Side-chain substitutions in a minibinder against a DUF177 domain-containing protein

The target was a DUF177 domain-containing protein from the Bacteroidota/Chlorobiota group.

Target sequence: MDKKHLRKFDVKIQSLSNNEHLFEFEFNQDLLEHFSDDLEMKNTFGKCKLNIIKSDMMLETSFLITGSTELICDRSLKDFTYSIDLEKKILFKFGDFDEEISEDMIVIDRNKSIINISNYIYEFVILKIPAKRLHPSLKNEDNIDNFVFKTKAITKTDPRLDPLNKLK

Starting binder sequence: GESVEERIAAAEAILRRAKDDPELLEEFAERLRELYPRSGGDPEIREELDELRRRYRLVRVRHRRRRLAQ

Structure prediction before any mutation:
């Protein structure tokens, strides 16, 4: 993704009335590649519906992200499609200077006229991807065998599935 | 450092080390919090601090992914 194209994720907050506002953003793999050079997925695309309720004191925001990606597994020769469907909320409280109270409560300078939401889309997508599923042999020995190979002819119990990724 | 620029450089050095040592993220966050009031309303300094905060969030995400994979 061309770095200068991140401005399409700018939201002009100075001009918003005290009301509810809806914005829609499309994103793809280029956004993820802007933020990371060691991604665990490829061919990502999706949409973010951003709902903002503005008041004198704050922006109450809700990110509804839908899309798809292909997960990459070092042990499997196959990529597989993973559907992304998540909702996350961030409270932006107006204050005298920027401060992060928690990951979902952020103070922004009351004079700030624009917020760019590209990094939040990246964070929410990356944290949605299942970590255990991607690399069972990395560090976590709970997945004692690659259960993708283990199928029961008569029943598919999940974790018996291993029995499994809980070991170790 | 004593100047705001020197303090920013010191904070950035801590953030670079935090890529490998997540315990430094708390120290970085404290330094960043102390830097915003010192910006004196200078928009160039504020943009620099905003960029450091974005980088901090990315380093934190990376460590959270590592812990989930463990």
């Amino acid at each position: 993704m061309d770095k200068k194209h991140l401005r399409k994720f700018d939201v002009k907050i100075q001009s918003l009335s005290n009301n509810e506002h809806l914005f829609e953003f499309e994103f793809n793999q280029d956004l993820l590649e802007h933020f990371s050079d060691d991604l665990e997925m490829k061919n990502t695309f999706g949409k973010c519906k951003l709902n903002i309720i503005k008041s004198d004191m704050m922006l109450e925001t809700s990110f509804l992200i839908t899309g798809s990606t292909e997960l990459i597994c070092d042990r499997s020769l196959k990529d597989f499609t993973y559907s992304i469907d998540l909702e996350k909320k961030i409270l932006f409280k107006f204050g005298d200077f920027d401060e992060e109270i928690s990951e979902d409560m952020i103070v922004i300078d009351r004079n700030k006229s624009i917020i760019n939401i590209s990094n939040y889309i990246y964070e929410f997508v990356i944290l949605k991807i299942p970590a255990k599923r991607l690399h069972p042999s990395l560090k976590n020995e709970d997945n004692i065998d690659n259960f993708v190979f283990k199928t029961k002819a008569i029943t598919k119990t999940d974790p018996r599935l291993d029995p499994l990724n809980k070991l170790k | 450092g004593e100047s705001v620029e020197e303090r920013i450089a010191a904070a950035e050095a801590i953030l670079r080390r935090a890529k490998d040592d997540p315990e430094l993220l708390e120290e970085f966050a404290e330094r960043l919090r102390e830097l915003y009031p010192r910006s004196g309303g200078d928009p160039e300094i504020r943009e620099e601090l905003d960029e450091l905060r974005r980088r901090y969030r990315l380093v934190r995400v990376r460590h959270r992914r590592r812990r989930l994979a463990q």

All structures and outcomes described here were computed, and none was measured in a binding experiment.

The first round changed the binder's Arg60 to Lys. This third-helix arginine had formed a salt bridge with the target's Glu100 and rested against Glu103. With the substitution, predicted binding improved. Lys60 kept the bridge but left Glu103, while the binder's Arg64 gained contact with Glu103 and a bridge to the target's Glu123. The smaller cationic group may have made room for its neighbour. This variant became the parent sequence.

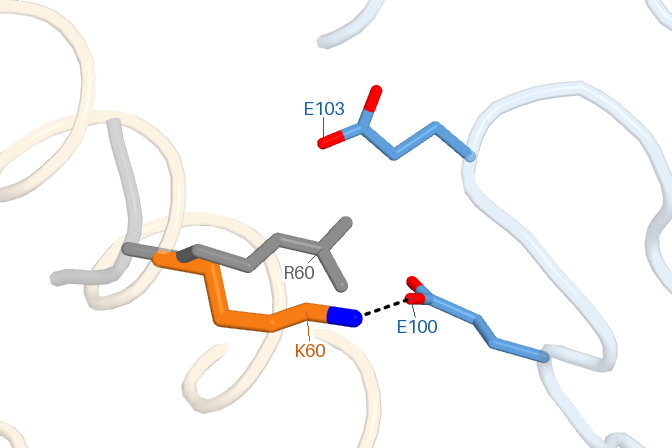
Arg60 to Lys beside the target's Glu100 and Glu103, with the old side chain in gray, the new one in orange and target residues in blue. Throughout, dashed lines are the polar contacts of just the one model drawn; a bond that most other predictions lack is treated as absent in the text.

Round two changed the binder's Val61 to Tyr, one turn from the third helix's Arg57, where valine had lain against the target's Glu123. The variant's modelled grip loosened greatly, and it was set aside. No reliable arrangement of the complex emerged, so new contacts could not be assigned. An aromatic ring may have been too bulky for a position so close to the target helix.

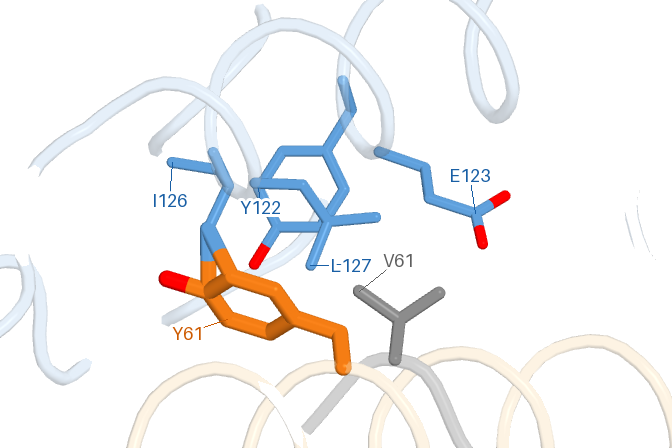
Val61 to Tyr, with the target's Tyr122, Glu123, Ile126 and Leu127.

In round three, the binder's Leu58, which had nestled against the target's Phe35 and Tyr122, was changed to Gly. The variant was predicted to perform worse than the parent sequence and was dropped. Gly58 only grazed Tyr122, and new contacts elsewhere did not compensate. Removing the side chain probably uncovered the aromatic patch, and glycine may also have destabilized the helix.

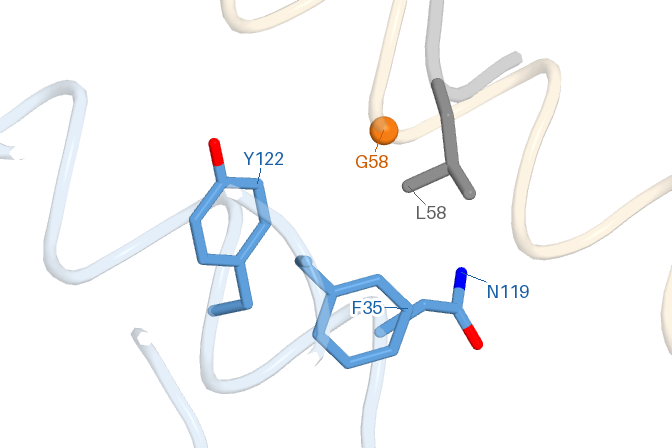
Leu58 to Gly, with the target's Phe35, Asn119 and Tyr122.

Round four changed the binder's Val61, still against the target's Glu123, to Gln. The computed complex was far weaker, and valine stayed. As with tyrosine, the binder could not be placed with any certainty. Both replacements were longer and more polar than valine, which suggested a need for a compact, nonpolar side chain.

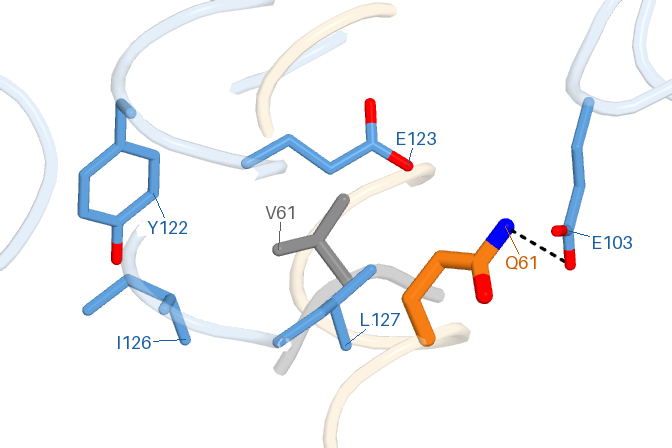
Val61 to Gln, with the target's Glu103, Tyr122, Glu123, Ile126 and Leu127.

Round five changed Arg65 to Leu, near the end of the binder's third helix. The arginine had bridged to the target's Glu40, leaned on Ile126 and Ile129, and hydrogen-bonded to the backbone of Ile126, Ile129 and Pro130. Predicted binding was impaired, and the parent sequence stood. Leu65 lay against Ile126 and Leu127, but this nonpolar contact apparently could not repay the lost salt bridge and hydrogen bonds.

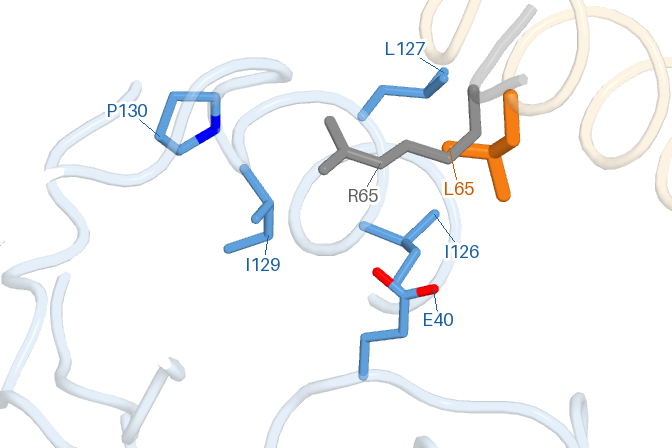
Arg65 to Leu, with the target's Glu40, Ile126, Leu127, Ile129 and Pro130.

Round six changed Tyr36 to Phe in the binder's second helix, where the ring had met Phe97 in a target loop. The prediction gave reason to expect stronger binding. Phe36 touched both Phe97 and Asp98, while the binder's Arg53 gave up its bridge to Asp98 and its unfavorable closeness to the target's Lys112. Losing the hydroxyl may have let the ring settle more closely against the loop. The new parent sequence carried Phe36 and Lys60.

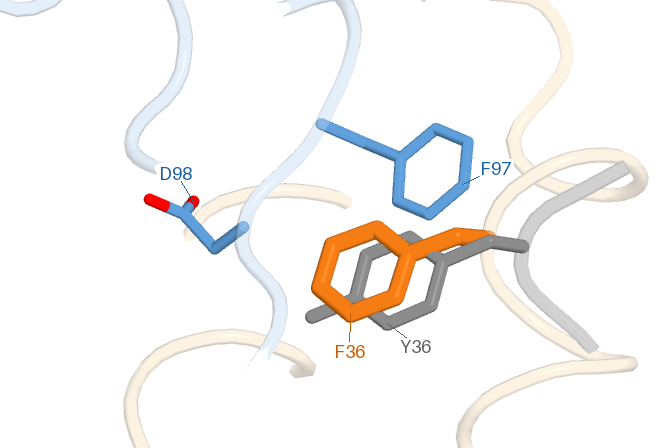
Tyr36 to Phe, with the target's Phe97 and Asp98.

Round seven combined Glu51 to Asp and Arg64 to Glu in the binder's third helix. Glu51 had paired with the target's Lys3, and Arg64 had bridged to Glu103 and lain along Leu127. With both introduced, predicted binding was greatly weakened, and the pair was discarded. The shorter Asp51 scarcely reached Lys3, and Glu64 retained only Leu127. Either lost salt bridge could have contributed.

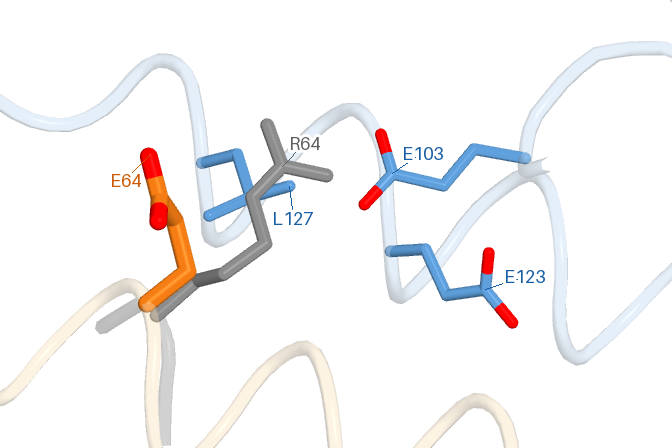
Arg64 to Glu, one of this round's substitutions, with the target's Glu103, Glu123 and Leu127.

Round eight made Arg64 to Glu alone, at the binder position that had engaged the target's Glu103 and Leu127. The modelled grip loosened, and arginine was retained. Glu64 again kept Leu127 and lost Glu103, consistent with a need for positive charge there. The setback was smaller than in round seven, implying that Asp51 had carried a cost of its own.

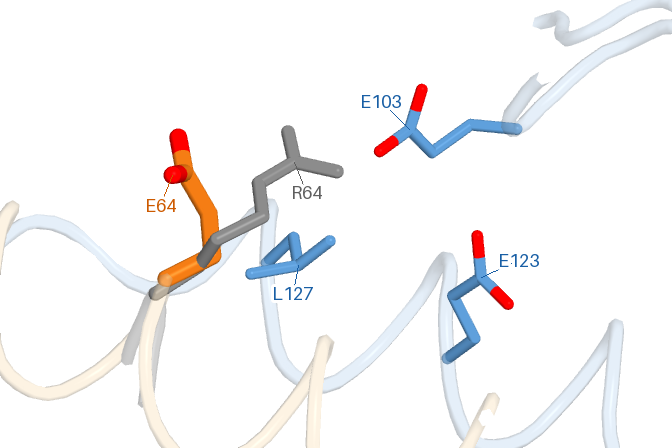
Arg64 to Glu alone, with the target's Glu103, Glu123 and Leu127.

Round nine changed the binder's Arg64 to Gln, putting a neutral amide in place of the partner of the target's Glu103 and Leu127. The variant performed far worse than the parent sequence in the prediction and was not kept. Gln64 also touched only Leu127, so the missing salt bridge, more than repulsion, seemed the shared fault. The contacts did not explain why glutamine fared worse than glutamate.

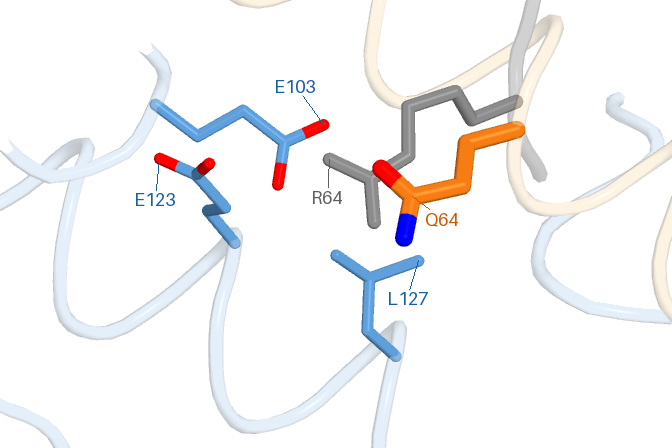
Arg64 to Gln, with the target's Glu103, Glu123 and Leu127.

In round ten, Arg46 was changed to Leu early in the binder's third helix. The arginine had bridged to the target's Asp109 and hydrogen-bonded to the backbone of Asp96. The complex was predicted to be weaker, and the substitution was dropped. Leu46 merely brushed Asp109, and the binder's Arg53 lost a bridge to Glu100. This polar site seemed to need a long, charged hydrogen-bond donor.

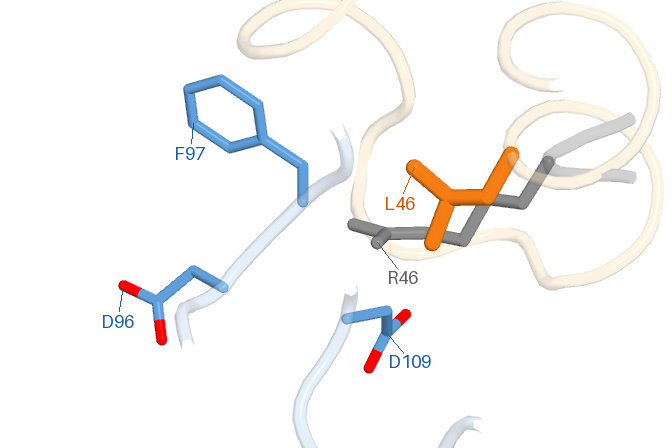
Arg46 to Leu, with the target's Asp96, Phe97 and Asp109.

Round eleven changed the binder's Arg53 to Asn. The arginine had stretched along the target's Asp98, Glu99 and Glu100, forming a salt bridge with Glu100. Computed binding was impaired, so the parent sequence was unchanged. Asn53 made only glancing contact with Asp98 and Glu99, probably lacking both the reach and the charge for this acidic stretch.

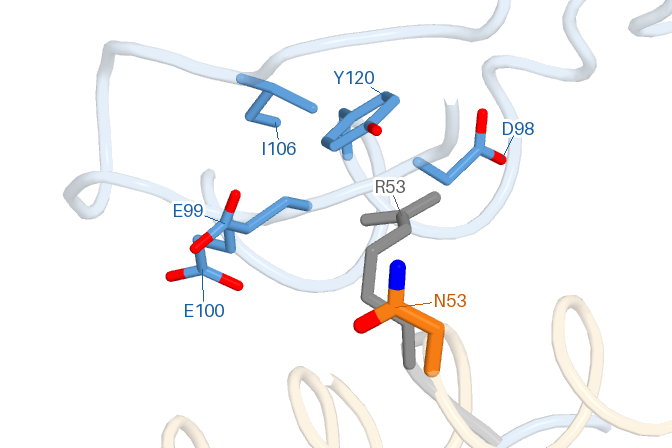
Arg53 to Asn, with the target's Asp98, Glu99, Glu100, Ile106 and Tyr120.

Round twelve changed the binder's Arg65 to Ala. Besides contacting the target's Glu40, Ile126, Ile129 and Pro130, the arginine had sat near the like-charged Arg133. Much weaker binding was to be expected from the prediction, and the variant was set aside. The model found no dependable placement for the binder. Alanine presumably forfeited both the polar bonds and the nonpolar contact that leucine had still supplied.

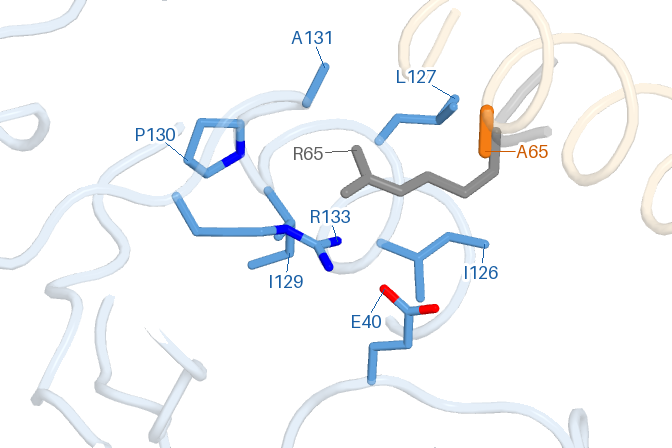
Arg65 to Ala, with the target's Glu40, Ile126, Leu127, Ile129, Pro130, Ala131 and Arg133.

Round thirteen changed Arg53 to Tyr, where the binder had followed the target's acidic stretch from Asp98 to Glu100. Predicted binding was sharply weakened, and arginine remained. Tyr53 lay against Asp98 and Glu99 without bridging to Glu100, and the binder's Phe36 and Asp50 both lost contact with Asp98. Like asparagine, tyrosine lacked the charge, and its rigid ring may also have disturbed its neighbours.

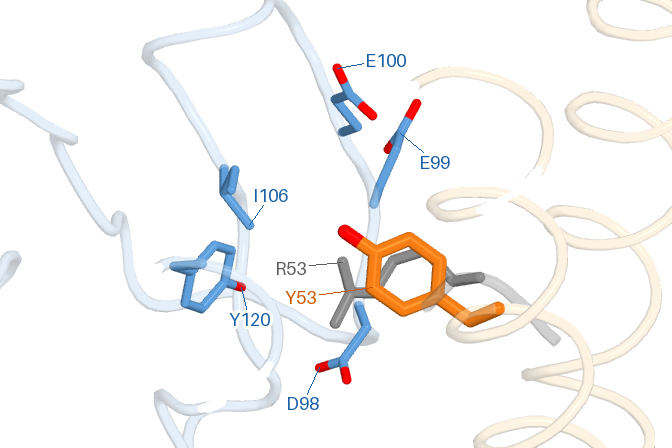
Arg53 to Tyr, with the target's Asp98, Glu99, Glu100, Ile106 and Tyr120.

Round fourteen paired Leu58 to Val with Arg66 to Tyr in the binder. Leu58 had touched the target's Phe35 and Tyr122, whereas Arg66 had no persistent partner. The modelled grip neither tightened nor loosened appreciably, and the parent sequence was kept. Val58 held Phe35 but lost Tyr122, and Tyr66 found no lasting contact either. A smaller nonpolar residue thus seemed tolerable at position 58, although it was not tested alone.

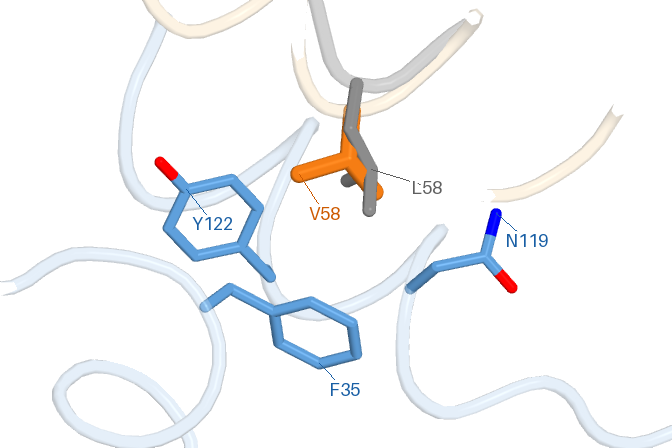
Leu58 to Val, one of this round's substitutions, with the target's Phe35, Asn119 and Tyr122.

Round fifteen combined Arg65 to Leu with Leu68 to Arg in the binder. Arg65 had engaged the target's Glu40, Ile126, Ile129 and Pro130 while lying near Arg133, and Leu68 had only skimmed Ala131. The variant was predicted to perform better than the parent sequence and replaced it. Leu65 settled against Ile126 and Leu127, Arg68 hydrogen-bonded to the backbone of Leu127 and Ile129, and the binder's Arg62 gained a bridge to the target's Asp38. Leu65 alone had been unfavorable in an earlier parent sequence, so Arg68 probably made it workable by taking over the backbone bonding. Arg68 was not tried without it.

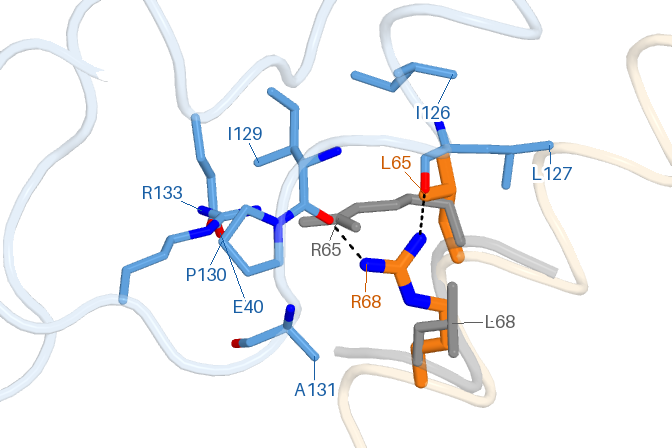
Arg65 to Leu and Leu68 to Arg, with the target's Glu40, Ile126, Leu127, Ile129, Pro130, Ala131 and Arg133.

Round sixteen changed the binder's Arg68, which had bonded to the backbone of the target's Leu127 and Ile129, to Phe. The computed complex was far weaker, and Arg68 stayed. No trustworthy bound structure was obtained. Phenylalanine has no side-chain donor, so the result supported the idea that this end of the helix depended on backbone hydrogen bonds.

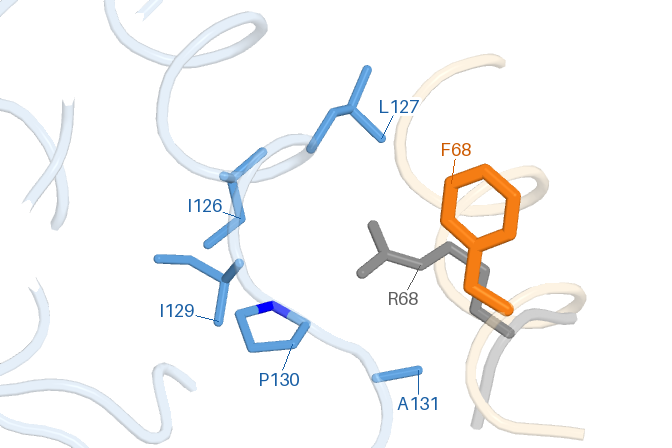
Arg68 to Phe, with the target's Ile126, Leu127, Ile129, Pro130 and Ala131.

The best design came from round fifteen and carried Tyr36 to Phe, Arg60 to Lys, Arg65 to Leu and Leu68 to Arg. It was predicted to bind far better than the starting binder, with a confidently modelled interface.

Final binder sequence: GESVEERIAAAEAILRRAKDDPELLEEFAERLRELFPRSGGDPEIREELDELRRRYRLVKVRHRLRRRAQ

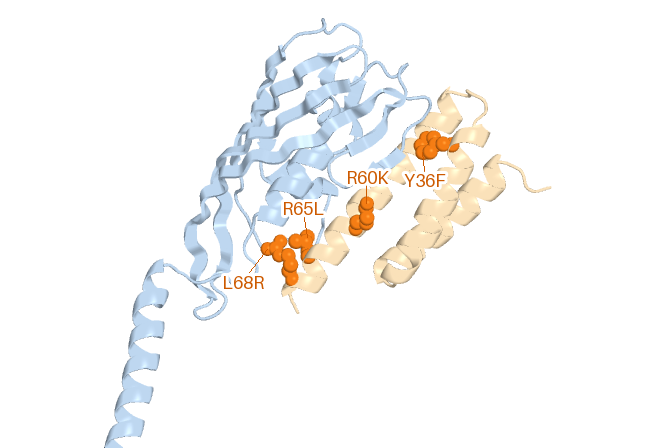
The whole final complex, with the target in pale blue, the binder in pale orange and the side chains that differ from the start as orange spheres.

The predictions favored a binder whose third helix presented long, positive side chains to the target's acidic surface: Arg46 to Asp109, Arg53 and Lys60 to Glu100, and Arg64 to Glu103. Every neutral or acidic replacement at binder positions 46, 53 and 64 was unfavorable, and Glu51 appeared to need its full length to reach the target's Lys3. The binder's Arg33, Arg57 and Arg62 also formed salt bridges, but were never varied.

Among the nonpolar positions, the predictions favored phenylalanine at binder position 36 against the target's Phe97, a side chain such as leucine at 58 against Phe35 and Tyr122, and compact valine at 61. Glycine at 58 and longer, more polar residues at 61 were the choices to avoid. At the end of the helix, they favored keeping an arginine able to bond to the target backbone around Ile129, best placed at 68 with leucine at 65 covering Ile126 and Leu127. Every variant that left neither position with that donor was predicted to bind less well.